Client: The target is a TIGR03067 domain-containing protein from Brevundimonas.

Target sequence: MFASIIASVALALATPPNFQDASRDISAKHEQAPLAGRWTGVMGLGDTEHPINLWFDPDERAGRFQIIGLTSDRNPIQSVTRRGDIVTFTLPSNPVHEFRGTINGARLTGTVRIGGSSNRFSVQRVR

Starting nanobody: QVQLQESGGGLVQAGGSLRLSCAASGNIDSIFFMGWYRQAPGKEREFVAAITTDDKTFYADSVKGRFTISRDNAKNTVYLQMNSLKPEDTAVYYCASNFGDYWGQGTQVTVSS

Backbone model:
Amino acid sequence: MFASIIASVALALATPPNFQDASRDISAKHEQAPLAGRWTGVMGLGDTEHPINLWFDPDERAGRFQIIGLTSDRNPIQSVTRRGDIVTFTLPSNPVHEFRGTINGARLTGTVRIGGSSNRFSVQRVR
Amino acid sequence: QVQLQESGGGLVQAGGSLRLSCAASGNIDSIFFMGWYRQAPGKEREFVAAITTDDKTFYADSVKGRFTISRDNAKNTVYLQMNSLKPEDTAVYYCASNFGDYWGQGTQVTVSS
């Protein structure tokens, strides 16, 4: 009932008519940092941090994930989507881990949503 | 290139202690994590402990409370203090950078009962 309609309408009117083209144009202008390869860093999980590895396949549509010390290195990364520097992907955990991050050079940082909770993650490219 | 050199392994009685060292040299600016893995005969290599350049530490559940990882930034060296050793800790211990980017040669730890 608290209508997001008014806020959505105002925001929509502020965006250019070629939003999809403008987004694609921005991506074409920037030298896009590659996602493919190996990344290592940490992920928050409640009150703890866990070291992680991420591997993204050369086509950047899939990969694998490891929580160091807790899982093997054969767990799939699913639903990889990239729009410019923004990357989303999921891990088929219970509950599902939903990642949304930004690539900036050799860093990929953002949030991971686990059920109703939000945590941060930060990884750096190794290769 | 990065070179990792382990030392400090040996034979120790159950309940005893050992301290492993790993010195890093070469292009060490690319190292975000230094750590230890181990491999017992017939088993897969497993994670033991890791430390960041900011001294944040991580441990496998099987060693928590018994092992302590530390770093001497001035010497580019990490240490693994292993206390309350058990026969199950018998393995070749490997130093690793960035969870397996570069590996040391390994050092044998044998814990007798």

Consultant: All the structures and binding outcomes here are computed predictions, not measurements.

Client: Numbering sequentially along each chain, what do the binder replacements D54->G, K56->R and F99->L do?

Consultant: This step is strongly disfavored by the calculation. In the starting design, K56 in CDR2 forms a salt bridge with target E49, F99 in CDR3 rests against target P51 and I68, and D54 has no stable contact. The variant cannot be placed reliably, so no single replacement can be blamed. The start remains the template, the design on which the next step builds.

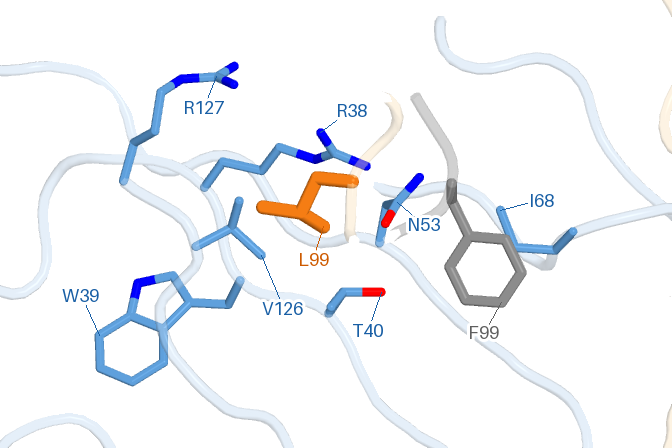
F99->L overlaid on the template pose, with the old side chain gray, the new one orange and target residues, including R38, N53 and I68, blue. The close-ups each come from a single predicted structure, whose polar contacts are dashed; the description keeps to bonds found in a majority of the models.

Client: What about F32->V, K56->N and F58->M?

Consultant: They come out far behind in the prediction. F32 in CDR1 lies against target Q124, and F58 in CDR2 covers target V42, E49 and P51. Removing two rings and the charge facing E49 plausibly costs both packing and attraction, and no dependable pose emerges.

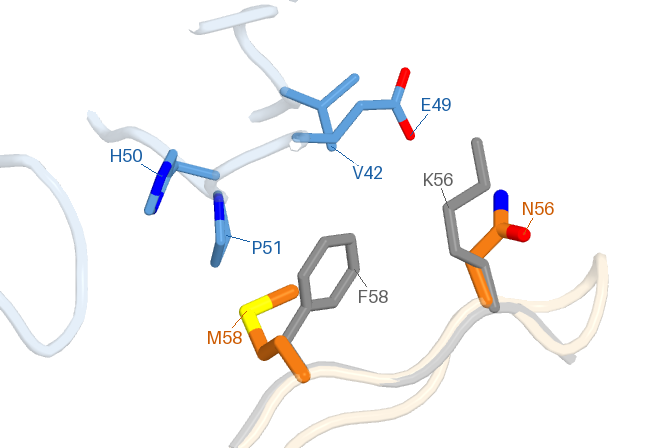
F58->M and K56->N on the template pose, near target V42, E49 and P51.

Client: And F33->D alone?

Consultant: That is predicted to be highly deleterious. This CDR1 ring lies over target T40, G41 and V42, where glycine's lack of a side chain probably leaves room for a flat group. Aspartate is short and costly to bury, which may explain why the variant has no clear placement.

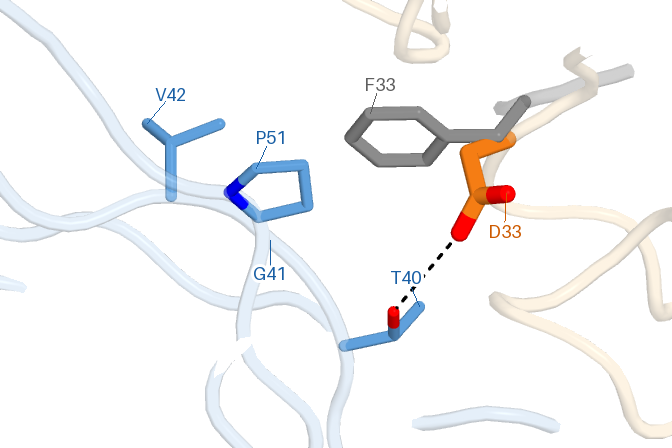
F33->D beside target T40, G41, V42 and P51.

Client: How does F32->Y fare?

Consultant: It gives a much poorer predicted binder. Tyrosine adds only a hydroxyl and still meets target Q124, but the binder's pose shifts. The retained contact does not explain so large a loss.

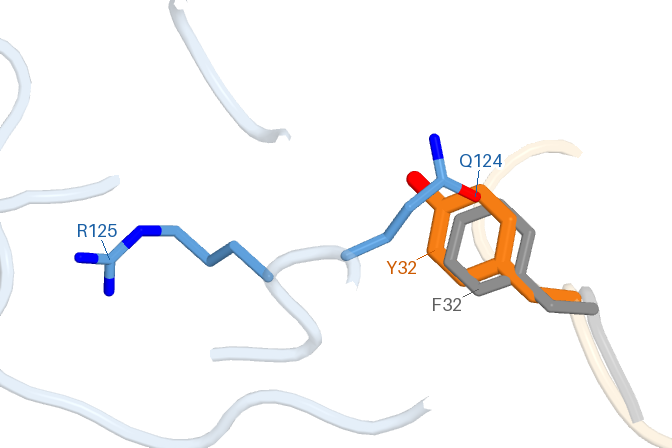
F32->Y beside target Q124 and R125.

Client: What happens with T52->S, K56->R and F99->L?

Consultant: This step comes out ahead in the prediction and becomes the template. R56 keeps the salt bridge to target E49, though without lysine's packing. L99 still sits against target P51 and I68, adds packing with N53, and has a backbone hydrogen bond with N53 in place of R38. Elsewhere, binder F33 gains target P51, while binder F47 and D101 lose their packing with target G69 and V126, respectively.

Leucine may fit this hydrophobic patch more easily, but no replacement is isolated. The first step shares K56->R and F99->L, so the contrast points to harm from D54->G, help from T52->S, or both. Neither position shows a stable target contact, which suggests an effect on the shape of CDR2.

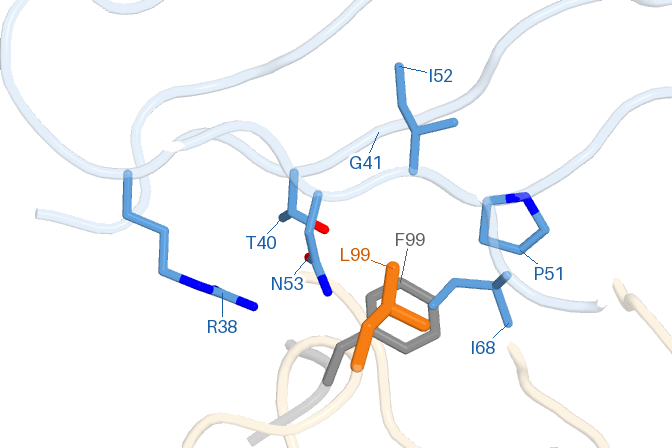
F99->L among target R38, P51, N53 and I68.

Client: From that template, what do F33->Q, F58->L and D101->W give?

Consultant: The calculation strongly disfavors them. The template's F33 and F58 both cover target V42 and P51, while D101 in CDR3 now pairs with target R38. The variant gives up both rings and that negative charge, and has no trustworthy pose. Any of these losses could matter.

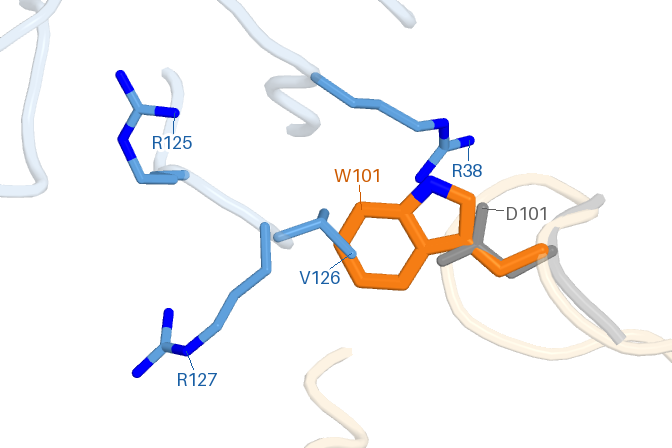
D101->W on the template pose, near target R38, V126 and R127.

Client: What about L99->V?

Consultant: It falls far behind in the prediction, with no reliable pose. Valine is hydrophobic too, but it is shorter and branches next to the backbone. It probably cannot match leucine's reach to target P51, N53 and I68.

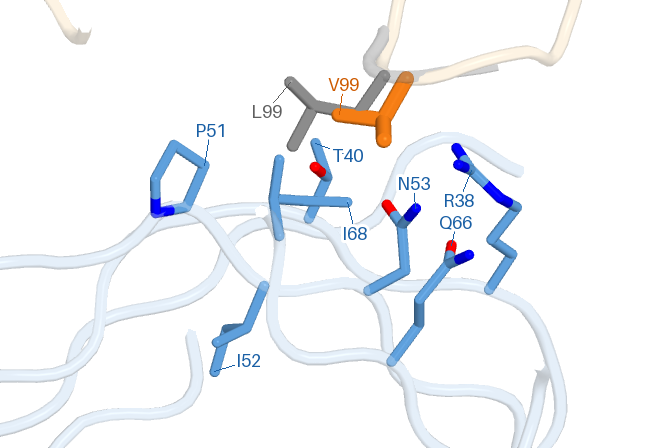
L99->V on the template pose, near target P51, N53 and I68.

Client: And F33->S, F58->I and D101->Y together?

Consultant: The result is a much poorer predicted binder, and it docks differently. S33 leaves the patch around target G41 to contact L70 and hydrogen bond with its backbone. I58 trades target V42, E49 and P51 for L45, H50 and L70. Y101 loses the salt bridge to target R38 and only grazes N75, P76 and S93. These new contacts apparently cannot make up for the old ones.

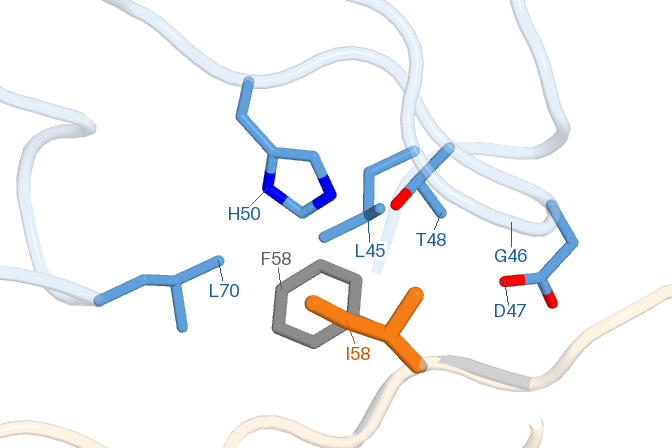
F58->I with the template overlaid on the new pose, near target L45, H50 and L70.

Client: How do F33->T, N98->V and L99->F do?

Consultant: They are predicted to be very deleterious. N98 in CDR3 has a backbone hydrogen bond with target R38 and leans on V126, but the variant offers no credible pose to compare. Phenylalanine at 99 is compatible with the starting pose, so the other two replacements are likelier causes, though this step cannot separate them.

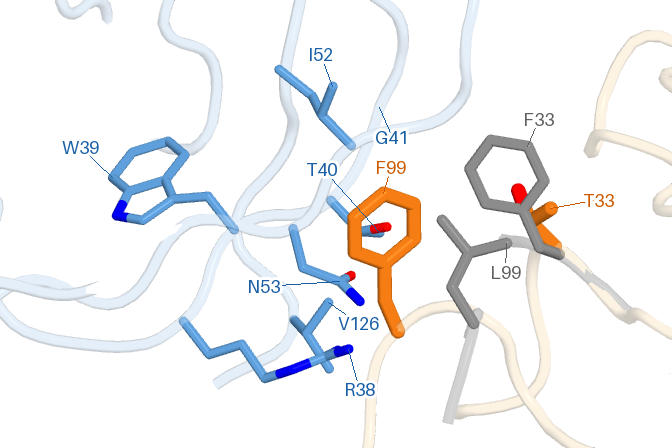
L99->F and F33->T on the template pose, near target R38, T40, G41 and N53.

Client: What of R56->Y, L99->V and D101->E?

Consultant: This combination is heavily disfavored by the calculation, and its placement is uncertain. Tyrosine cannot form the salt bridge to target E49, and glutamate lengthens the acid facing target R38. Since L99->V is very costly alone, little can be inferred about those two.

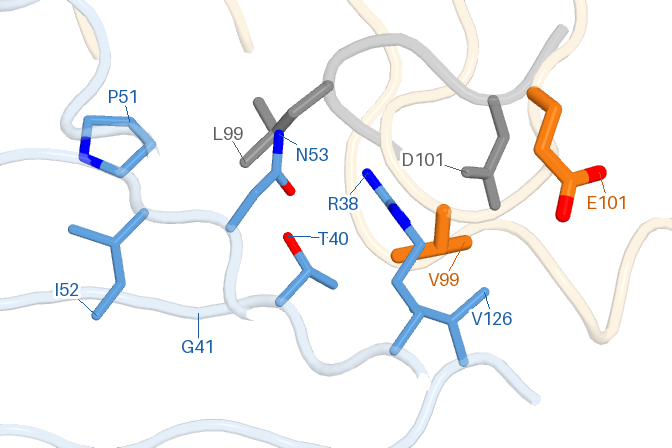
L99->V and D101->E on the template pose, near target R38, P51, N53 and V126.

Client: And N98->V by itself?

Consultant: It comes out far behind in the prediction, without a settled pose. A backbone hydrogen bond like the one with target R38 depends on loop shape. Valine, branched and nonpolar, may distort a conformation that asparagine supports.

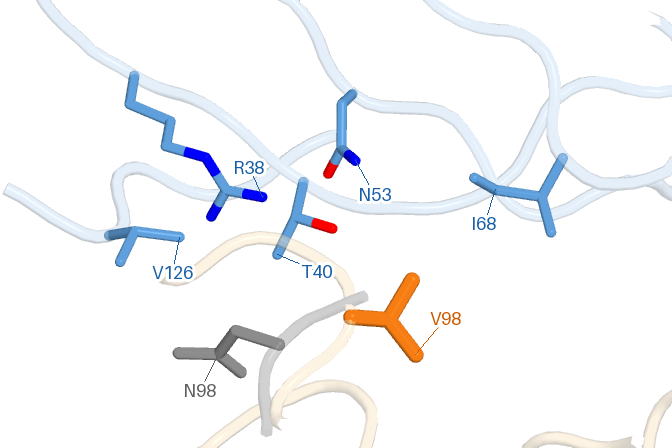
N98->V on the template pose, near target R38, T40 and V126.

Client: What does T53->R do?

Consultant: It is predicted to be beneficial and is carried into the template. Neither threonine nor arginine at this CDR2 position holds a stable target contact, so the contacts do not explain the gain. Longer-range electrostatics or a change in loop shape are possibilities.

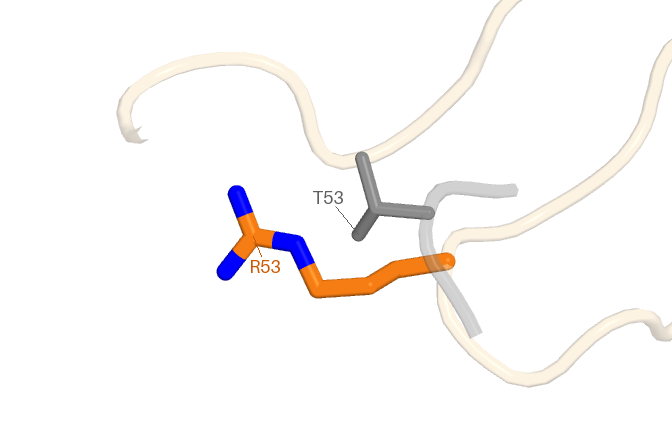
T53->R, with no target residue close enough to be drawn.

Client: With R53 in place, how does N98->Y fare?

Consultant: That makes a far poorer predicted binder. The template's N98 fits against target T40 and V126 and keeps its backbone hydrogen bond with R38. Tyrosine yields no convincing pose. Taken with valine, this suggests that the site suits asparagine's compact, polar shape.

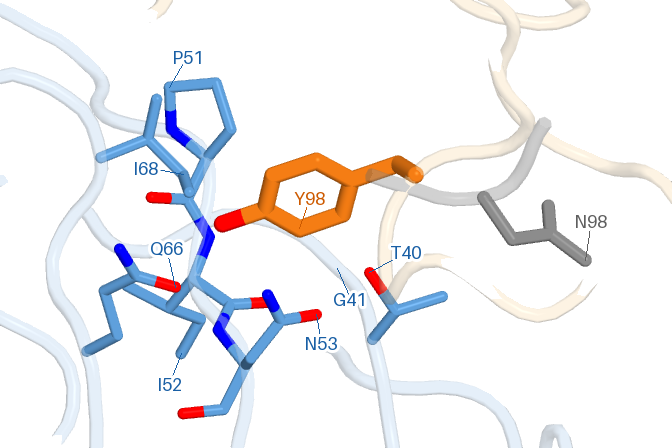
N98->Y on the template pose, with target T40, P51, N53 and I68.

Client: What about F33->V, N98->F and L99->V?

Consultant: The prediction puts them far behind, with no secure placement. They remove the ring over target G41, add bulk beside target T40 and V126, and shorten the side chain reaching target P51 and I68. Each position is sensitive alone, but their shares here are unknown.

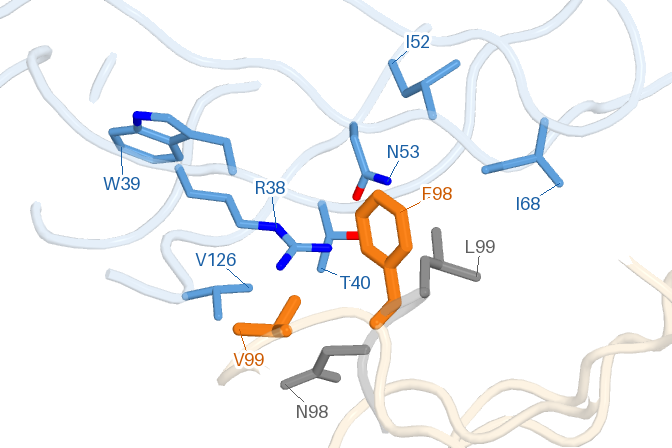
N98->F and L99->V on the template pose, near target R38, T40, I68 and V126.

Client: And F32->K, F58->Y and L99->Y?

Consultant: This step is strongly disfavored by the calculation. Lysine puts a charge where a ring meets target Q124, and both tyrosines bring hydroxyls toward the largely nonpolar surface around target P51. Polarity or crowding could be responsible, but there is no reliable pose to tell.

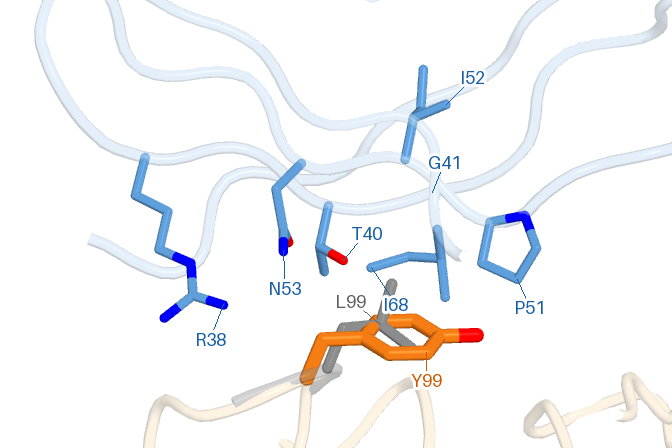
L99->Y on the template pose, near target R38, P51, N53 and I68.

Client: What is the outcome of L99->E?

Consultant: It is predicted to be severely deleterious. L99 now has backbone hydrogen bonds with both target R38 and N53, while its side chain meets P51 and I68. Glutamate gives no clear pose, probably because burying a charge against proline and isoleucine is costly even with R38 nearby.

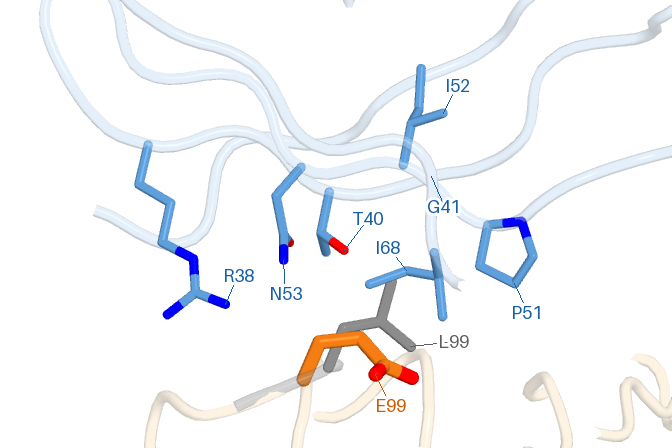
L99->E on the template pose, near target R38, P51, N53 and I68.

Client: How about G100->R?

Consultant: It comes out far behind in the prediction. G100 in CDR3 has a backbone hydrogen bond with target R38. Arginine instead lies against target D73 and forms a salt bridge with it, while binder L99 loses its bond with target N53. The new ion pair seems a poor trade for the close backbone fit that glycine allows.

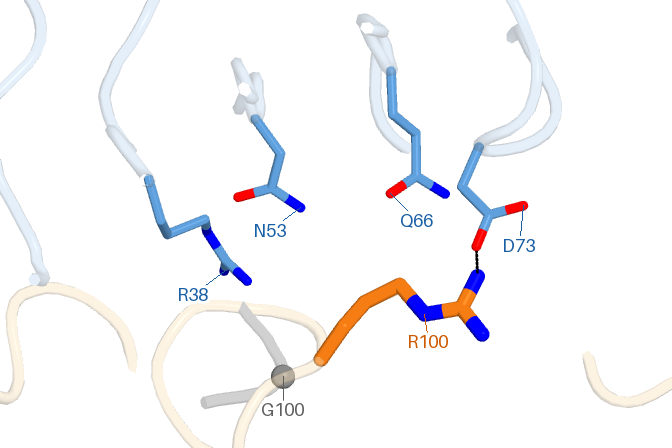
G100->R with target R38, N53, Q66 and D73.

Client: And F33->A?

Consultant: This is a much poorer predicted binder, with no dependable pose. Alanine removes the ring from target T40, G41 and V42 without adding charge. Alongside the aspartate result, that suggests the ring's packing itself is needed.

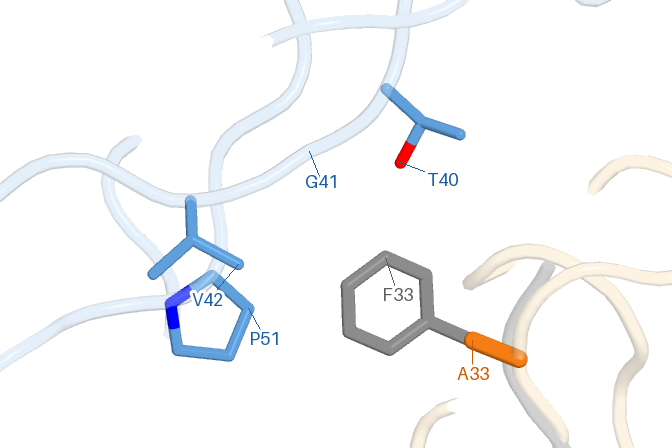
F33->A on the template pose, near target T40, G41, V42 and P51.

Client: Which design is best overall?

Consultant: The one carrying T52->S, T53->R, K56->R and F99->L, which is a far better predicted binder than the start and has a confidently modelled interface.

Final sequence: QVQLQESGGGLVQAGGSLRLSCAASGNIDSIFFMGWYRQAPGKEREFVAAISRDDRTFYADSVKGRFTISRDNAKNTVYLQMNSLKPEDTAVYYCASNLGDYWGQGTQVTVSS

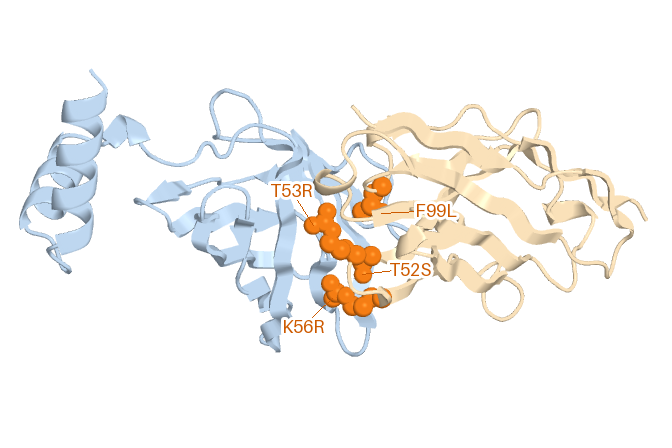
The whole final complex, with the target pale blue, the binder pale orange and the side chains that differ from the start as orange spheres.

Client: So what does this target want from a binder?

Consultant: The predictions favor hydrophobic cover over a site made mostly of strands. That means phenylalanine at binder 33 over target T40, G41 and V42, and leucine at 99 against target P51 and I68. Binder F32 meets target Q124, framework F47 meets target I68, and binder F58 spans target V42, E49 and P51, though no step isolates F47 or F58.

In CDR3, they favor compact N98 and G100 flanking L99, preserving backbone hydrogen bonds with target R38 and N53. Complementary charges complete the modelled interface, with binder R56 facing target E49 and binder D101 facing target R38 and R127. Arginine at binder 53 is also favored, despite having no stable contact.

The predictions argue against removing the ring at 33, adding a hydroxyl at 32, putting valine or an aromatic at 98, shortening 99 or making it acidic, and exchanging glycine at 100 for arginine, even when that creates a salt bridge.